Student: The target is a DUF1878 family protein from Bacillaceae, with this sequence: MKDYHEAETASFHLHLLSKIMDMDKYPFTKLIIERNLTKAEYIELMDRLSLLNQQFEVQTKEGLLDFSSLLLHFAGMLTEKLEPNQTIYALKEEGVYPSLMETFITILKQTKE

The starting minibinder is: PSPLERLYARLAKAYENGDSVAAIKALIDEAKDLIEATKDDSPSSKFWKRQLRFAIDLFFRQN

The two are predicted to dock like this:
Amino acid sequence: MKDYHEAETASFHLHLLSKIMDMDKYPFTKLIIERNLTKAEYIELMDRLSLLNQQFEVQTKEGLLDFSSLLLHFAGMLTEKLEPNQTIYALKEEGVYPSLMETFITILKQTKE
Amino acid sequence: PSPLERLYARLAKAYENGDSVAAIKALIDEAKDLIEATKDDSPSSKFWKRQLRFAIDLFFRQN
């Protein structure tokens, strides 16, 4: 998209689409758009999430009950554009690796003893 | 790597290894001091401060 008119038209079409979409039902997609993630950044994020979920499944099958280290790994893999807590809740609500995200949410909700 | 990044790596490794609460708390105390001492507001510094703050918060949720 290297023509000013093409870029302006694409931006206008995105604006119109946002008016007809229920963005509240797609909070992770909304976050990608609002934080201006590129296609490459999105693909990298999804690839790394897939690997993280594989680790989660293996560790769960082996009987691990404390996923704090995995949660720290998740936070460390994120681009600076994304805040970890917000991203976790958005992924859970949109149904992206929901078991993993629910596990993370449980840790995030724990009260300090 | 910056001092912030190096400290994060030490802290992340301690979590991964399951180091004692006392050992992790020592790293948490170092992280708090380094965040306060670092006046640099570059994107890299902001990122690693965020990472350290996340690790600190996680520690106090569980200890």
């Amino acid at each position: 998209m290297k023509d000013y008119h093409e870029a302006e038209t694409a931006s206008f079409h995105l604006h119109l689409l946002s008016k007809i979409m229920d963005m509240d039902k797609y909070p992770f997609t909304k976050l990608i758009i609002e934080r201006n993630l590129t296609k490459a950044e999105y693909i990298e994020l999804m690839d790394r999430l897939s690997l993280l979920n594989q680790q989660f499944e293996v560790q769960t099958k082996e009987g691990l009950l404390d996923f704090s280290s995995l949660l720290l790994h998740f936070a460390g893999m994120l681009t600076e554009k994304l805040e970890p807590n917000q991203t976790i809740y958005a992924l859970k609500e949109e149904g992206v690796y929901p078991s993993l995200m629910e596990t993370f949410i449980t840790i995030l909700k724990q009260t300090k003893e | 790597p910056s001092p912030l990044e190096r400290l994060y790596a030490r802290l992340a490794k301690a979590y991964e290894n399951g180091d004692s609460v006392a050992a992790i708390k020592a790293l948490i105390d170092e992280a708090k001091d380094l965040i306060e001492a670092t006046k640099d507001d570059s994107p890299s510094s902001k990122f690693w401060k965020r990472q350290l703050r996340f690790a600190i918060d996680l520690f106090f949720r569980q200890n």

Where on the target does it sit?

Tutor: Over a helical stretch from S68 to G76, the following loop, P84, and the region around L108. The binder faces these with its first and third helices. Every complex here is a computed model, and every outcome is a prediction rather than a measurement.

Student: With the start as the running best, does R to Q at position 61 retain, exceed or fall short of its binding?

Tutor: It is predicted to fall short. Binder R61 lies against target L108 and hydrogen-bonds to its backbone. Glutamine may be too short to do both, though the mutant has no reliable pose to inspect.

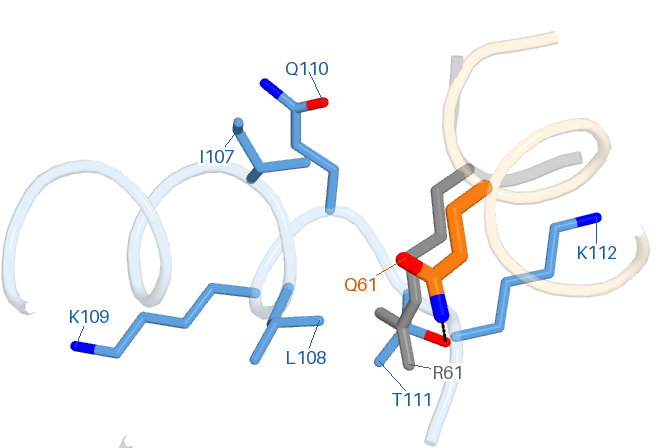
R to Q at position 61, with the old side chain gray, the new one orange, and target residues including L108 and Q110 blue. Each close-up shows one of several predicted models, with close polar atoms joined by dashes; some don't hold up in repeat predictions, and the text doesn't count them.

Student: Suppose we introduce A to L at position 55. What happens to binding?

Tutor: It would probably weaken greatly. Binder A55, on helix 3, only grazes target L72. The mutant's placement is uncertain, but there may be no room for leucine.

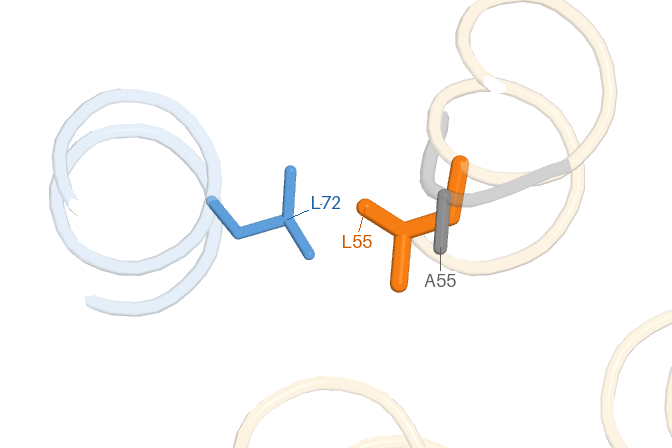
A to L at position 55, beside target L72.

Student: What does Y to L at position 15 do to affinity?

Tutor: It sharply reduces predicted affinity. Binder Y15, on helix 1, rests against target L72, and no dependable pose emerges with leucine. The broad ring probably covers that surface better.

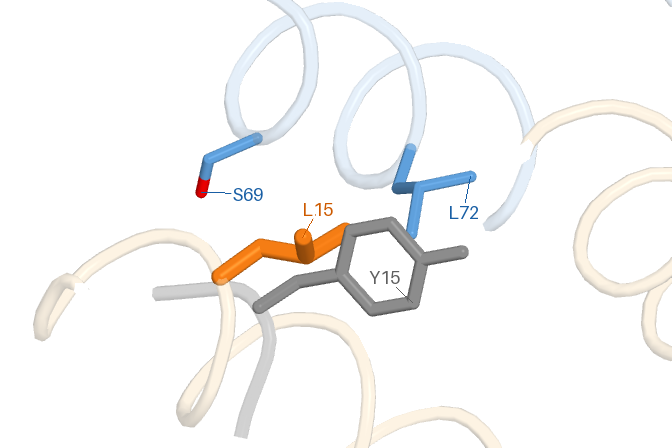
Y to L at position 15, near target S69 and L72.

Student: How does R to Y at position 50 compare with the running best?

Tutor: Its computed binding falls far short, with no trustworthy pose. Binder R50 donates a hydrogen bond to the backbone of target L82, which a rigid tyrosine ring may be unable to reproduce.

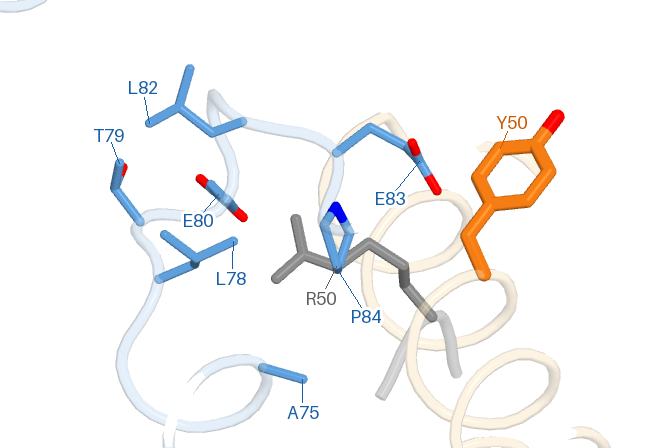
R to Y at position 50, near target L82, E83 and P84.

Student: What would happen with F to M at position 54?

Tutor: Binding would likely be much weaker. Binder F54 sits in a hydrophobic patch of target L71, A75, P84 and L108. Flexible methionine presumably fills it less well than a flat ring, although its own contacts are unresolved.

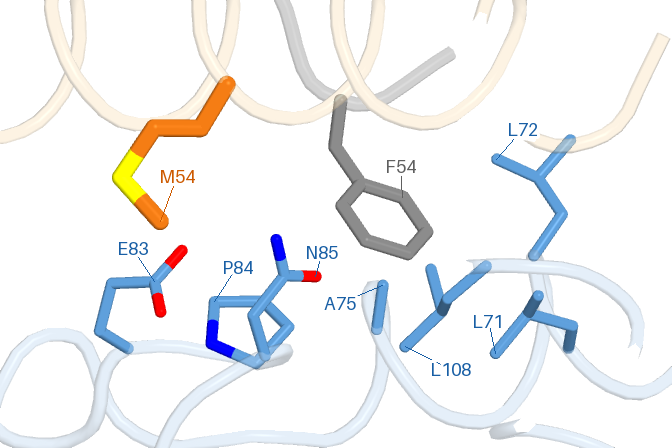
F to M at position 54, overlaid on the earlier pose near target L71, A75, P84 and L108.

Student: How does A to I at position 55 affect affinity?

Tutor: Modelled affinity drops steeply. Alanine's light touch on target L72 gives way to an uncertain pose, as with leucine, which again suggests crowding.

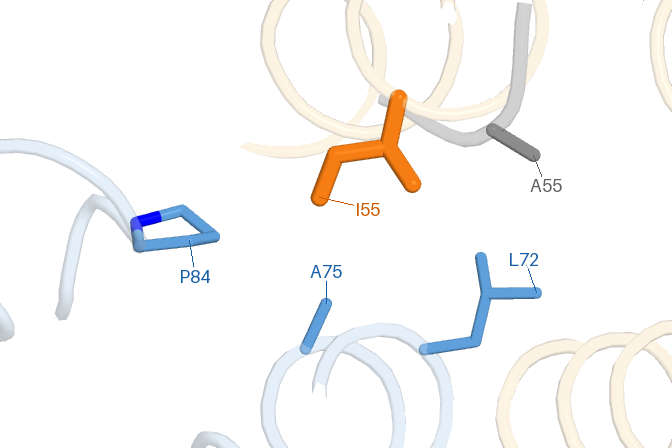
A to I at position 55, near target L72, A75 and P84.

Student: Does F to T at position 54 match, beat or trail the running best?

Tutor: It trails far behind in predicted binding and cannot be placed reliably. Small, polar threonine seems a poor cover for the nonpolar patch the ring occupies.

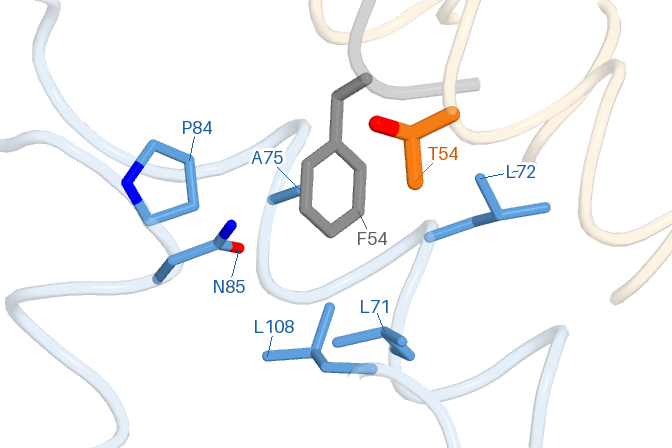
F to T at position 54, near target L71, A75, P84 and L108.

Student: Suppose the substitution is F to V at position 47.

Tutor: Binding would probably change little, and the running best stays. Binder F47 lies along target loop residues L78, T79 and E80. Valine keeps only the E80 contact, so the others appear dispensable here.

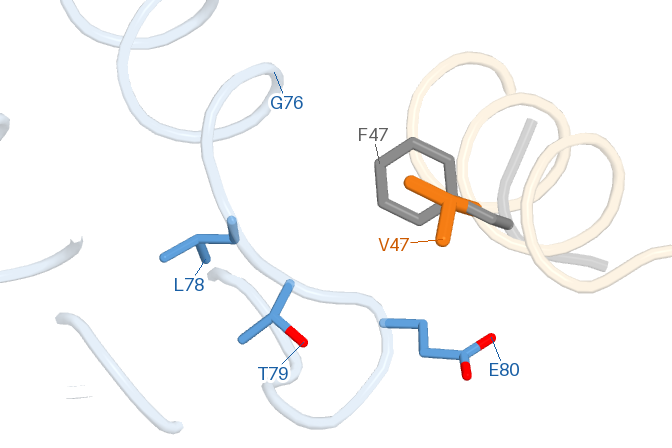
F to V at position 47, beside target L78, T79 and E80.

Student: What does Y to G at position 8 do to affinity?

Tutor: A large loss is expected, and the pose becomes uncertain. Binder Y8 contacts target L72 and G76 and hydrogen-bonds to the L72 backbone. Glycine has no side chain for either job and may also loosen helix 1.

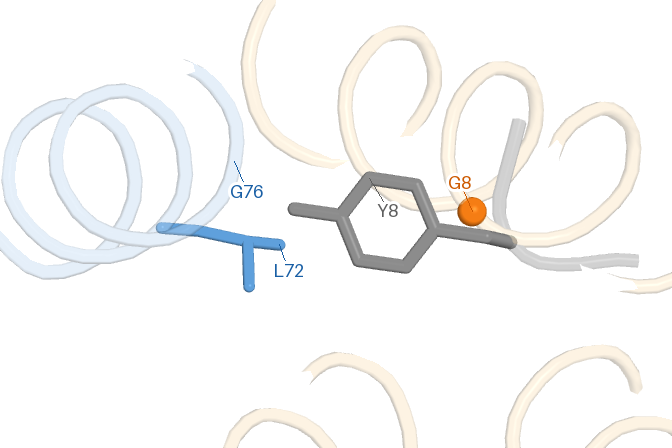
Y to G at position 8, near target L72 and G76.

Student: Where does F to L at position 47 stand against the running best?

Tutor: Far below it in computed binding, with no credible pose. Since valine is tolerated, losing the ring's loop contacts does not explain this.

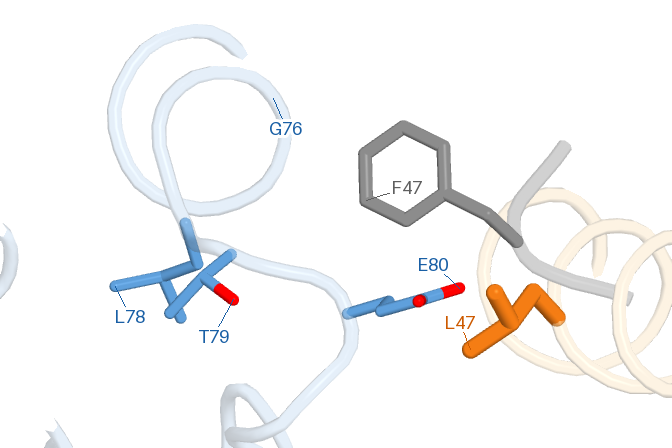
F to L at position 47, overlaid on the earlier pose beside target L78, T79 and E80.

Student: If we make F to V at position 54, what follows?

Tutor: Binding would probably weaken severely, and the mutant has no settled placement. Valine is nonpolar but small. Alongside methionine and threonine, it suggests that this patch needs the ring's size and shape.

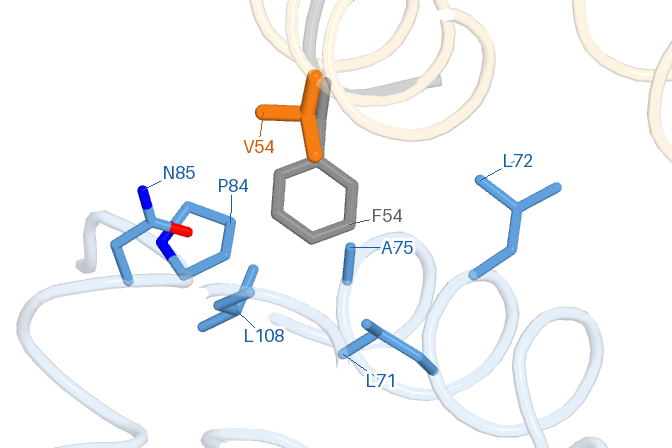
F to V at position 54, overlaid on the earlier pose near target L71, A75, P84 and L108.

Student: What is the effect of Q to N at position 51 on affinity?

Tutor: Predicted affinity rises greatly, and this mutant becomes the running best. Binder Q51 hydrogen-bonds to the backbone of target A75, whereas the shorter asparagine merely brushes A75 and G76. Elsewhere, binder A12 gains a backbone hydrogen bond to target S69 and contact with L72. Shortening the side chain may let helix 1 settle closer.

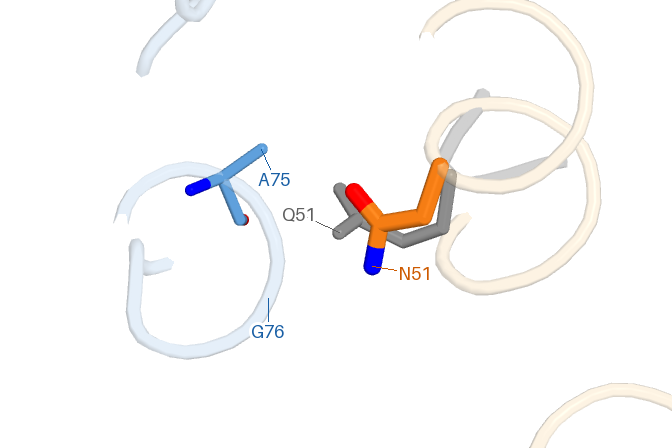
Q to N at position 51, beside target A75 and G76.

Student: With N51 carried forward, does F to W at position 47 retain, exceed or fall short of that binding?

Tutor: It is predicted to fall far short. Binder F47 now touches target L78 and E80. Tryptophan may be too bulky for that loop, but there is no reliable pose to confirm it.

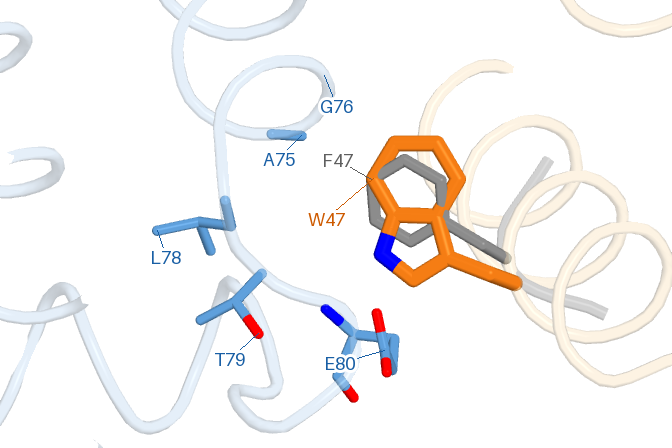
F to W at position 47, overlaid on the earlier pose beside target L78, T79 and E80.

Student: Suppose we introduce L to I at position 11.

Tutor: Binding would likely improve, and I11 joins N51 in the running best. Both side chains only skim target L72, so local contacts do not explain the gain. Binder R61 picks up contact with target Q110, perhaps through a small shift in seating.

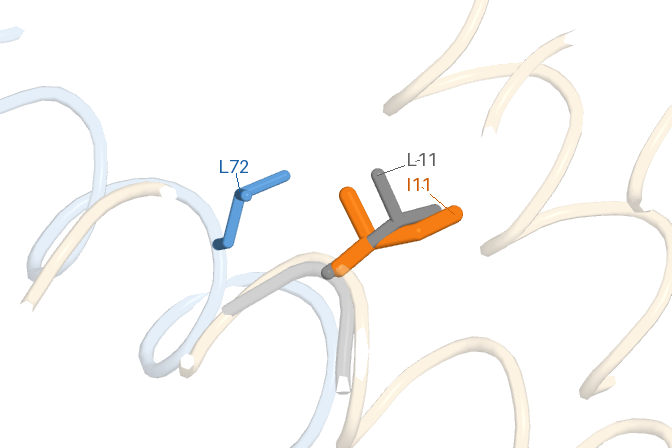
L to I at position 11, beside target L72.

Student: On this background, what does F to L at position 47 do to affinity?

Tutor: It leaves modelled affinity about the same, so F47 stays. Leucine keeps target E80 but loses L78 and T79, while binder R61 loses target Q110. The same substitution fares far worse in the starting design, so its effect seems to depend on the rest of the binder.

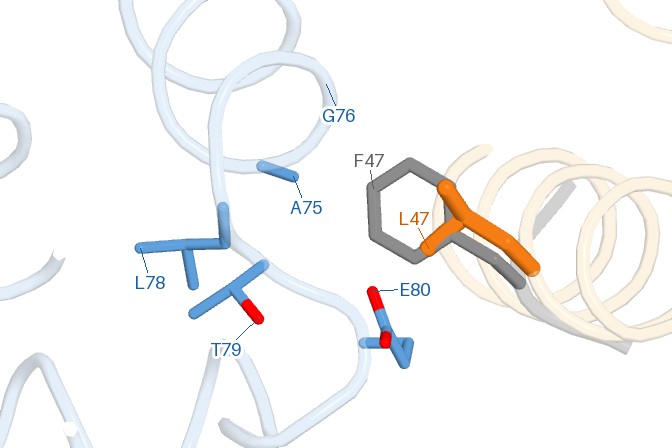
F to L at position 47, near target L78, T79 and E80.

Student: Does R to I at position 61 match, beat or trail the running best?

Tutor: It trails in predicted binding. Isoleucine still touches target L108 and Q110, but lacks arginine's hydrogen bond to the L108 backbone and its backbone-to-backbone bond with target K112. Binder W48 also loses contact with target G76. Nonpolar contact alone apparently cannot replace arginine's reach and hydrogen bonding.

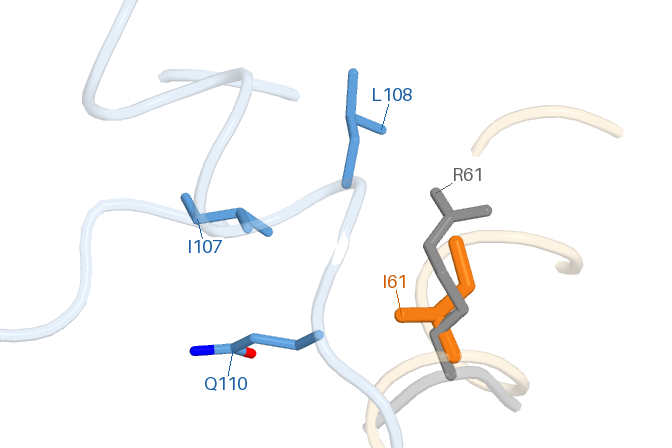
R to I at position 61, near target I107, L108 and Q110.

Student: Which design ranks highest overall?

Tutor: The one combining Q to N at position 51 with L to I at position 11. It ranks far above the start and has a confidently predicted interface: PSPLERLYARIAKAYENGDSVAAIKALIDEAKDLIEATKDDSPSSKFWKRNLRFAIDLFFRQN

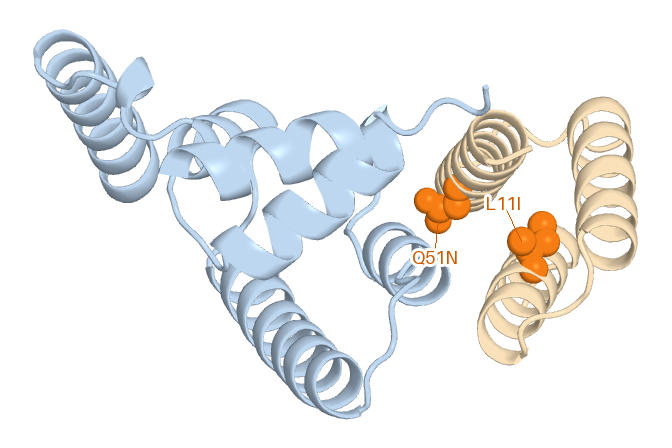
The whole final complex, with the target pale blue, the binder pale orange, and the substituted binder side chains I11 and N51 as orange spheres.

Student: So what does this target want from a binder?

Tutor: The predictions favor aromatic cover for its hydrophobic surface: binder Y8 and Y15 around target L72, and binder F54, with L58 alongside, against the patch of target L71, A75, P84 and L108. At the edges, they favor long hydrogen-bond donors, binder R50 and R61, reaching the target backbone at L82 and L108.

They also favor a close fit, with alanine at binder position 55, asparagine over glutamine at 51 even at the cost of a hydrogen bond, and isoleucine at 11. Phenylalanine is the dependable choice at 47, although valine and leucine are each tolerated in one background. They disfavor tryptophan there, added bulk at 55, and giving up the rings at 8, 15 or 54.